# Fitting a Minibinder to DinB

The site on the bacterial damage-inducible protein DinB poses a problem of mixed chemistry. Histidines and charged side chains lie among hydrophobic groups and glycine-rich loop backbone, so a binder must cover nonpolar surface while accommodating the polar atoms beside it.

The target sequence: MKEHLISLYEYGDWVNQRLLKPAADLTQEQFTREVGAGFGSVHLTLAHILGAEELWFARWQGLSPKTMLSPSEAPTISVMRERWAALSEERRAYLVNLSEADLAAIVHWTNMRGQPYALPRWQVILHCANHSTHHRSEVAALLTQLGHEPESTDLLAFYLQRAGWQWEPTGRS

The starting 66-residue, three-helix minibinder: MRRLSRARRREVERYIRRLAEYYGDDIDMLAWFVLARYPELGSDEFIEEFWDIIEEVRREYRRRRQ

In silico complex, binder last:
């Protein structure tokens, strides 16, 4: 189980590289422009992914933060890259050190209104990966709409590339 | 003390309903997106109305799903 969860977060890092590269080429107006896909702009959608990942990383460890990263705390791609790199390093070390018993154990947390929840750790780890993948697809659509189409973000492409299959980035989707 | 215009309030309600189709009644996610898009709602002037709107949409969502 642990190996698959680690692989999903390696996939997420791989997609981040493919999205942040074209996102860095946006003008500030394009970066903040509200378009139809996602929850507004490339900026807001990326800030949400990063903020949710930081929030869940704390929750996996039994903490219950009362706030999330605001968009103003990550105003640029440069700041986002720095925060994501730090998170990715800490998160990988955390995941590698989990036992199978740790993954099966119940994590307790409260939301910002103090309401309690509890789920197996592996489920909240998987939820965060799935949540990020959903929003990364929205970022890809926003970038394409802005004329900055990213390379493929498909999980199949990631697995094929790691397995040594000849994959050519011919899709301009 | 201050209140949103009827038009702005309806706009915010529509946005929260769209969010709820994905996030359900997850107040952390609903609140984050609303304040990210409408930061003025986090001010002392609007914070009470902000929470009222969120809770109204959350109650509506829970009723439909029960």
């Amino acid at each position: 189980m642990k190996e698959h969860l680690i692989s999903l977060y390696e996939y997420g890092d791989w997609v981040n590289q493919r999205l942040l590269k074209p996102a860095a080429d946006l003008t500030q107006e394009q970066f903040t422009r509200e378009v139809g896909a996602g929850f507004g702009s490339v900026h807001l959608t990326l800030a949400h992914i990063l903020g949710a990942e930081e929030l869940w990383f704390a929750r996996w460890q039994g903490l219950s933060p009362k706030t999330m990263l605001s968009p103003s705390e990550a105003p640029t791609i440069s700041v986002m890259r720095e925060r994501w790199a730090a998170l990715s390093e800490e998160r990988r070390a955390y995941l590698v050190n989990l036992s199978e018993a740790d993954l099966a154990a119940i994590v307790h947390w409260t939301n910002m209104r103090g309401q309690p929840y509890a789920l197996p750790r592996w489920q909240v780890i998987l939820h965060c990966a799935n949540h990020s993948t959903h929003h990364r697809s929205e970022v890809a659509a926003l970038l394409t709409q802005l004329g900055h189409e990213p390379e493929s973000t498909d999980l199949l492409a990631f697995y094929l590339q790691r397995a040594g299959w000849q994959w050519e980035p011919t899709g301009r989707s | 003390m201050r209140r949103l215009s009827r038009a702005r309030r309806r706009e915010v309600e529509r946005y929260i309903r769209r969010l709820a189709e994905y996030y359900g009644d997850d107040i952390d996610m609903l609140a984050w997106f609303v304040l990210a898009r409408y930061p003025e709602l986090g001010s002392d002037e609007f914070i009470e109305e902000f929470w009222d709107i969120i809770e109204e949409v959350r109650r509506e969502y829970r009723r439909r799903r029960q």

All structures and outcomes here are computed predictions, not measurements. Every mutation is in the binder, and each mutant is built from and compared with the incumbent, the best design so far.

## 1. Position 29

The mutant has aspartate in place of Met29, which rests against target His48 from helix 2. According to the structural model, this increases binding, and the mutant becomes the incumbent. Asp29 hydrogen bonds to target His48 and His131, suggesting that a carboxylate suits these polar rings better than a thioether.

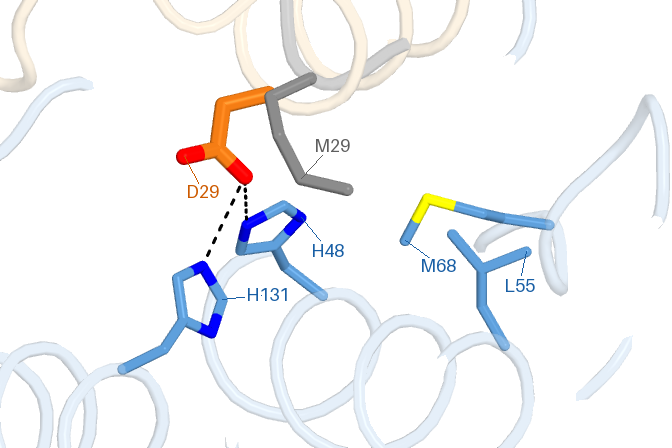
Aspartate (orange) in place of Met29 (gray), with target residues including His48 and His131 in blue. These views use one predicted model apiece and draw its polar contacts as dashes; only those that persist from model to model count as bonds in the text.

## 2. Positions 15 and 23

Helix 1 takes glutamine in place of Tyr15, which grazes target Phe39, and glutamate in place of Tyr23, which contacts target Phe39 and His135 and hydrogen bonds to Glu138. The binder ends up binding better in the prediction, and both mutations are kept. Gln15 makes no lasting contact, while Glu23 hydrogen bonds to target His134. That bond may outweigh repulsion from nearby Glu138, although neither mutation is tested alone.

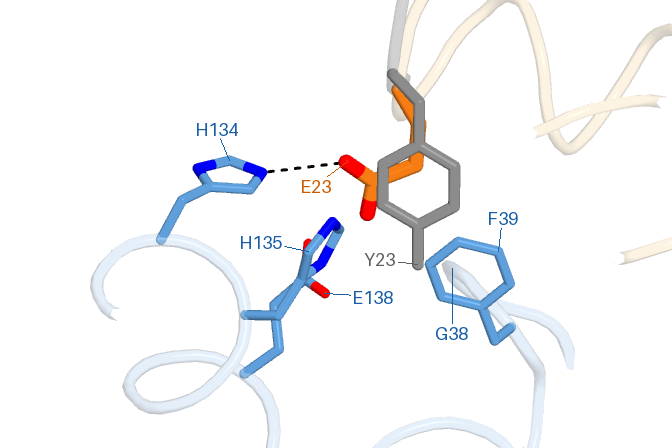
Glutamate in place of Tyr23, near target Phe39, His134, His135 and Glu138.

## 3. Positions 27 and 55

Valine stands in place of Ile27, which lies against target Asn111 and Arg113, and aspartate in place of Glu55, which forms a salt bridge from helix 3 to that arginine. Predicted affinity is maintained, and the incumbent stays. Both shorter side chains keep their partners, which probably explains the tolerance.

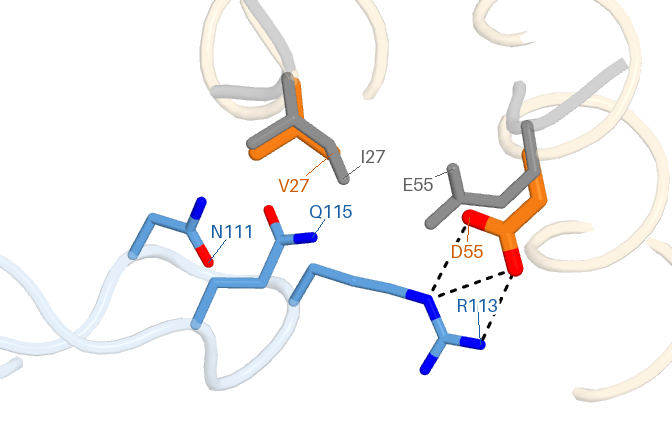
Valine and aspartate in place of Ile27 and Glu55, near target Asn111 and Arg113.

## 4. Positions 19, 28 and 32

This mutant carries methionine in place of Leu19, isoleucine in place of Asp28 and tyrosine in place of Trp32. Leu19 touches target Gly38 and Phe39, and Asp28 pairs with target Arg59 and the Met112 backbone. Trp32 fits among target Phe39, Leu44, Ala47, His48, Met68 and Pro71, and hydrogen bonds to the Leu69 backbone.

According to the model, binding decreases sharply, and the mutant is discarded. It cannot be placed reliably on the target, so its contacts are unknown. Losing a salt bridge while shrinking a well-embedded ring is a plausible cause.

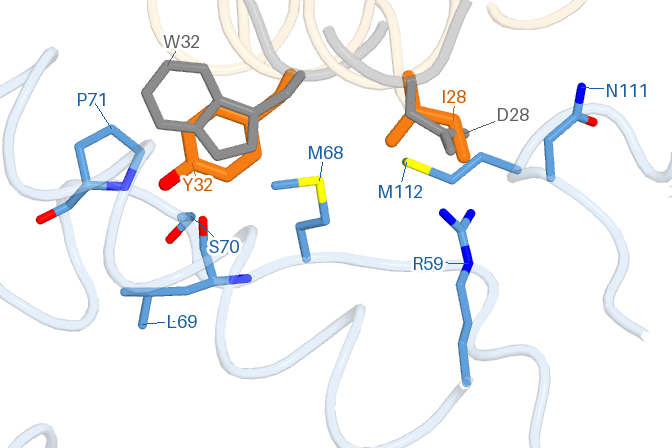
Tyrosine and isoleucine in place of Trp32 and Asp28, overlaid on the incumbent's pose near target Arg59, Leu69 and Met112.

## 5. Position 19

Alanine in place of Leu19 shortens the helix 1 side chain that meets target Gly38 and Phe39. The binder is predicted to bind worse, so leucine stays. Ala19 has no stable contact, presumably because a methyl group cannot reach the target loop.

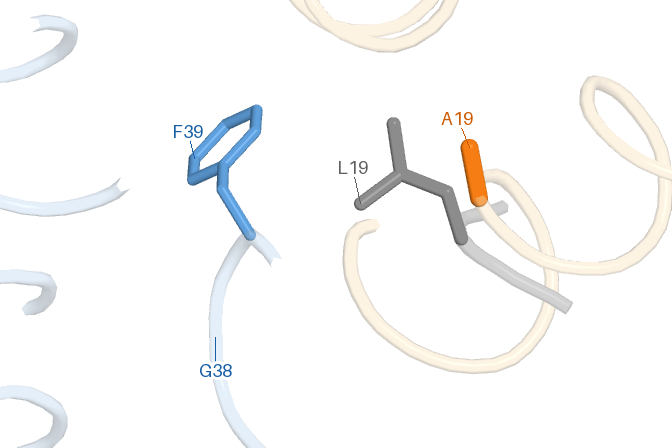
Alanine in place of Leu19, with target Gly38 and Phe39.

## 6. Positions 16, 22 and 55

The mutations are leucine in place of Ile16, arginine in place of Tyr22 and aspartate in place of Glu55. Ile16 has no regular target partner, Tyr22 covers target Ala37 and Gly38, and Glu55 pairs with target Arg113. Computed affinity increases, and all three pass into the incumbent.

Arg22 lies along target Gly36 and Ala37 and hydrogen bonds to the Gly38 backbone, while Leu16 stays out of contact and Asp55 keeps the salt bridge. Glycine leaves backbone accessible to a long donor such as arginine, a possible source of the gain, though the mutations are not separated.

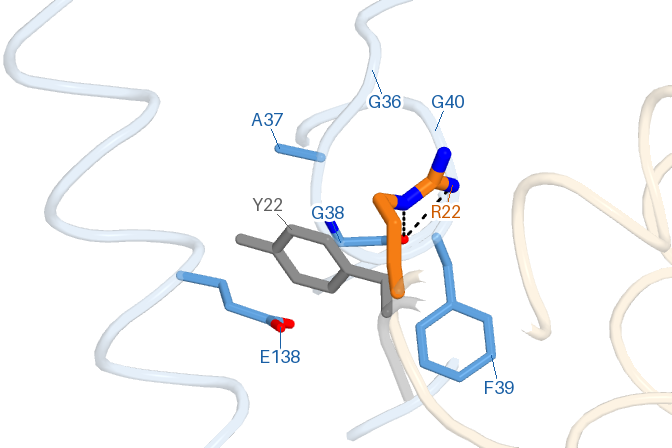
Arginine in place of Tyr22, beside target Gly36, Ala37 and Gly38.

## 7. Position 36

Helix 2 receives glutamate in place of Ala36, which sits against target Pro71. The model shows a large decrease in binding, and alanine stays. Glu36 still touches the proline and adds a hydrogen bond to target Ser70, so the contacts do not explain the loss. Confining a larger, charged group here may be costly.

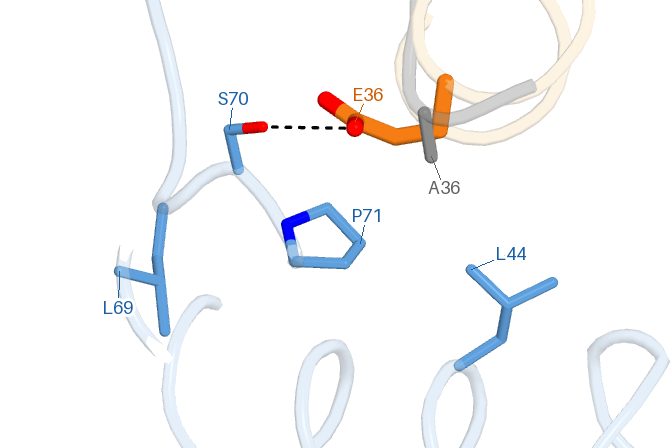
Glutamate in place of Ala36, near target Ser70 and Pro71.

## 8. Positions 22, 33 and 51

Here phenylalanine is in place of Arg22, and tyrosine in place of both Phe33 and Trp51. Arg22 holds the target's glycine-rich loop, Phe33 touches target Phe39, and Trp51 covers target Met112 and Arg113. The modelled binder ends up binding far worse, and the incumbent stands. Both tyrosines remain in contact, but Phe22 lets go of the loop, which may account for part of the loss.

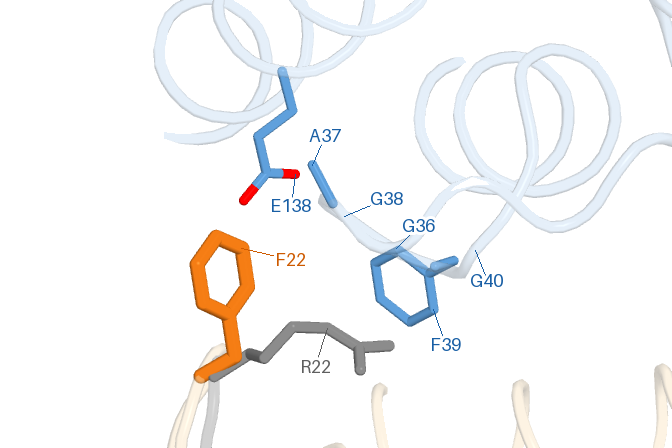
Phenylalanine in place of Arg22, with target Gly36 through Gly40.

## 9. Positions 22, 23 and 51

Valine in place of Arg22, glutamine in place of Glu23 and tyrosine in place of Trp51 alter partners of target Gly38, His134 and Met112, respectively. Predicted affinity falls steeply, and none is kept. Val22 loses the loop, Gln23 bonds to target Glu138 instead of His134, and Tyr51 bonds to the target Met112 backbone. The new hydrogen bonds apparently cannot replace the old ones.

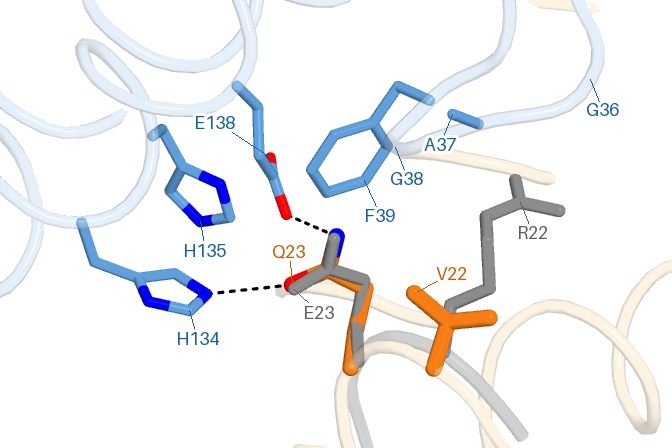
Glutamine and valine in place of Glu23 and Arg22, near target Gly38, His134 and Glu138.

## 10. Positions 22 and 27

The mutant has alanine in place of Arg22, at the target's glycine-rich loop, and tryptophan in place of Ile27, beside target Asn111 and Arg113. According to the model, binding decreases, and the incumbent remains. Ala22 loses the loop, while Trp27 meets target Met112 and Arg113, and binder Ala31 and Trp51 lose contact with that methionine. Either disturbance could be responsible.

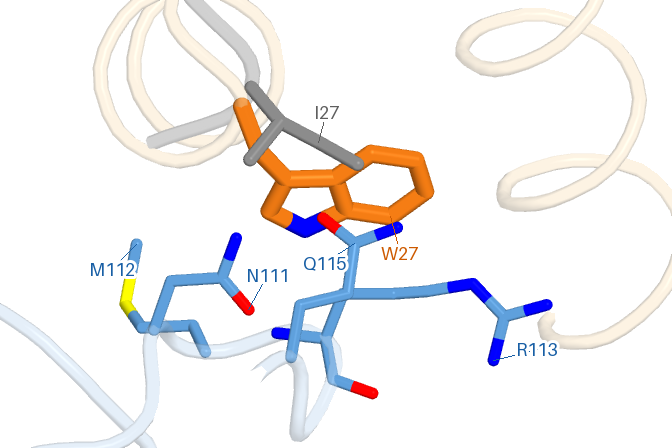
Tryptophan in place of Ile27, near target Met112 and Arg113.

## 11. Positions 23 and 32

Phenylalanine goes in place of both Glu23, the partner of target His134, and Trp32, which fills the pocket around target Ala47 and Met68. The binder is expected to bind far worse and is set aside. Phe23 only brushes the target, and neighbouring Arg22 loses its loop contacts. Phe32 stays in the pocket but gives up target Leu44 and the Leu69 bond. Lost hydrogen bonding is a likely cause.

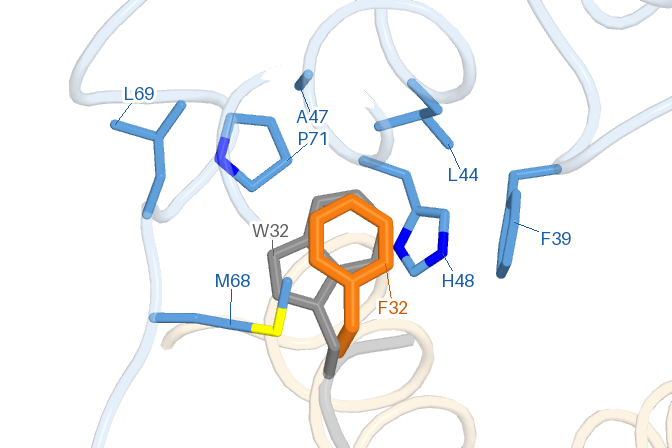
Phenylalanine in place of Trp32, among target Leu44, Ala47, Met68 and Leu69.

## 12. Positions 27 and 50

Valine in place of Ile27, next to target Asn111 and Arg113, accompanies methionine in place of Phe50, which has no consistent target contact. Computed affinity is maintained, and the incumbent is unchanged. Val27 only skims the target and Met50 finds no partner, suggesting that close packing at position 27 matters little.

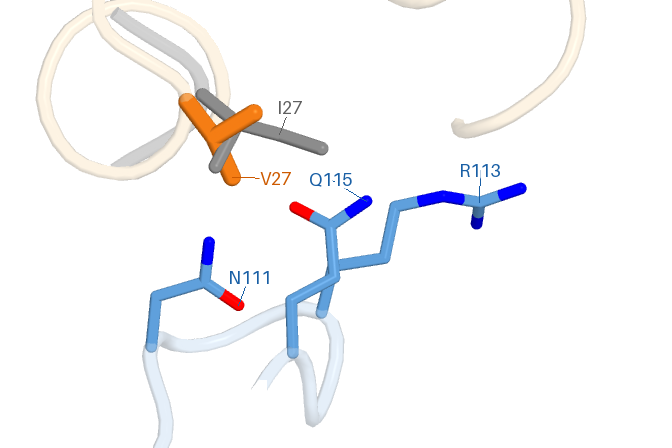
Valine in place of Ile27, with target Asn111, Arg113 and Gln115.

## 13. Positions 2, 45 and 53

Lysine in place of Arg2, aspartate in place of Glu45 and methionine in place of Ile53 change two loop positions and one in helix 3, all without lasting target contacts. The model leaves binding essentially unaffected, and none is adopted. The new residues also stay off the interface, the likely reason.

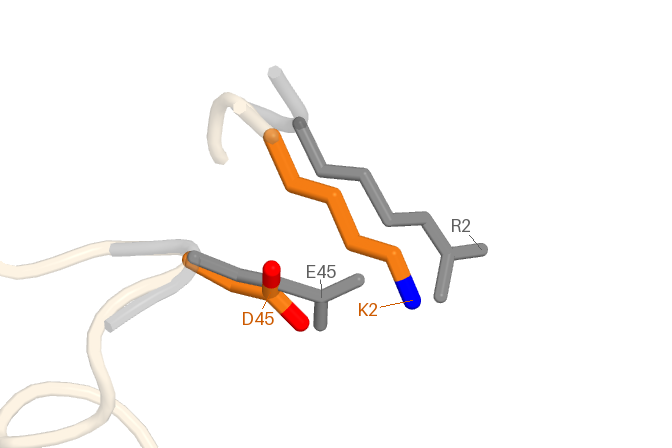
Lysine and aspartate in place of Arg2 and Glu45, with no target residue near enough to show.

## 14. Positions 27, 32 and 45

This mutant combines alanine in place of Ile27, phenylalanine in place of Trp32 and aspartate in place of Glu45. Ile27 touches target Asn111 and Arg113, Trp32 fills the pocket, and Glu45 lies outside the interface. The binder is predicted to bind about as well as before, so the incumbent stays.

Ala27 makes only glancing contact, and Phe32 retains most of the pocket without the bond to target Leu69. That bond therefore seems dispensable, which points to position 23 as the likelier source of the loss in mutant 11.

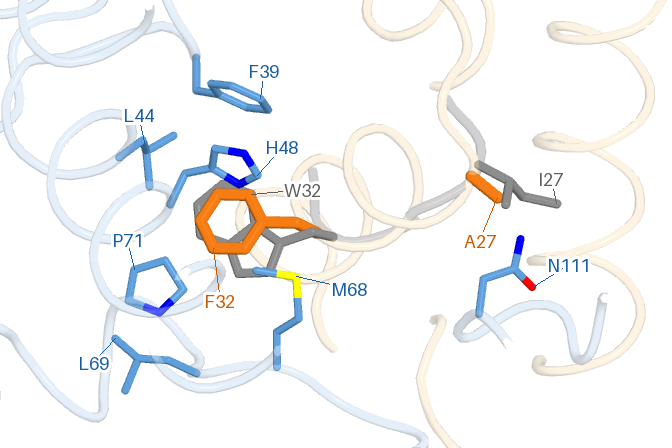
Phenylalanine and alanine in place of Trp32 and Ile27, with target Phe39, His48, Met68 and Asn111.

## 15. Positions 23 and 33

Lysine is put in place of Glu23, which bonds to target His134, and leucine in place of Phe33, which leans on target Phe39. Predicted affinity decreases greatly, and both are dropped. Lys23 forms a salt bridge with target Glu138 but lacks the histidine bond, Leu33 scarcely reaches its partner, and binder Arg22 loses packing. Pairing opposite charges seems insufficient to offset these losses.

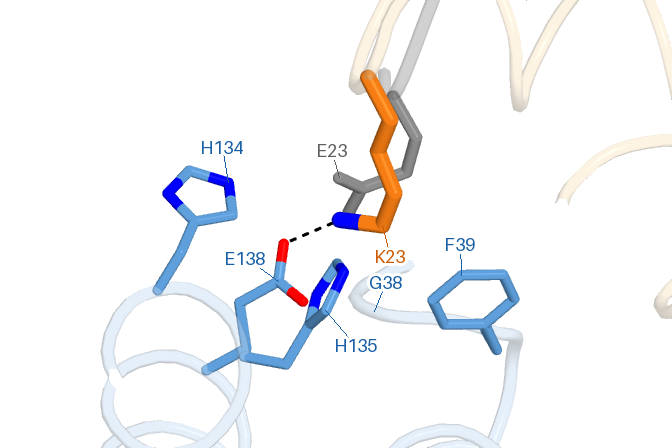
Lysine in place of Glu23, near target Phe39, His134 and Glu138.

## 16. Positions 27, 28 and 36

Helix 2 takes glutamate in place of Ile27, tryptophan in place of Asp28 and valine in place of Ala36, whose target partners include Arg113, Arg59 and Pro71, respectively. According to the model, binding decreases severely, and the incumbent holds. Glu27 gains a salt bridge to target Arg113, and Val36 keeps its contact. Trp28 meets target Leu55, Met68 and Met112 but forfeits the Arg59 salt bridge and Met112 backbone bond, plausibly a poor exchange.

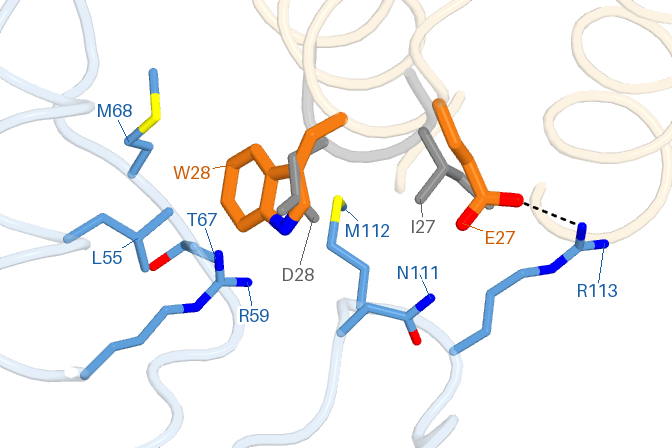
Tryptophan and glutamate in place of Asp28 and Ile27, near target Leu55, Arg59, Met112 and Arg113.

## 17. Positions 27 and 66

Valine in place of Ile27, against target Asn111 and Arg113, joins alanine in place of Gln66, a terminal residue outside the interface. The modelled binder ends up binding about as well as before, and neither is retained. Val27 keeps both partners and Ala66 gains none, consistent with an almost unchanged interface.

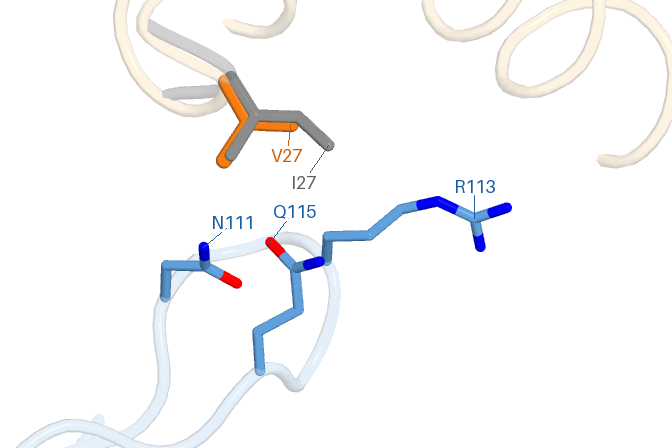
Valine in place of Ile27, beside target Asn111, Arg113 and Gln115.

## What DinB wants from a binder

The best design is mutant 6, predicted to bind far better than the start. It carries Gln15, Leu16, Arg22, Glu23, Asp29 and Asp55.

Its sequence: MRRLSRARRREVERQLRRLAEREGDDIDDLAWFVLARYPELGSDEFIEEFWDIIDEVRREYRRRRQ

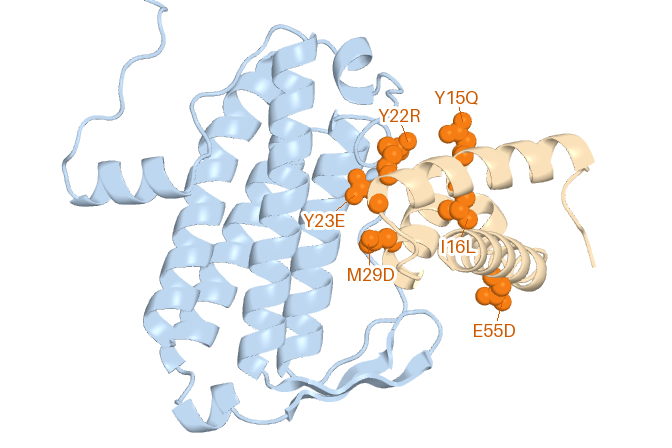
The final complex, with the target pale blue, the binder pale orange and side chains that differ from the start as orange spheres.

The predictions favor carboxylates facing the target's histidines and Arg59: binder Asp29 at His48, binder Glu23 at His134 and binder Asp28 at the arginine. They also favor Arg22 along the target's glycine-rich loop. Of these, only Asp29 is established by a single mutation; the others are inferred from combinations.

Around these polar contacts, the favored binder has Leu19 and Phe33 against target Phe39, an aromatic ring at position 32 and a small alanine at position 36. Binder Trp51 and an acid at position 55 engage target Arg113, while position 27 tolerates smaller aliphatic groups. The predictions argue against alanine at position 19 and glutamate at position 36 and, less directly, against giving up the polar contacts at positions 22, 23 and 28, even for extra packing or a new salt bridge.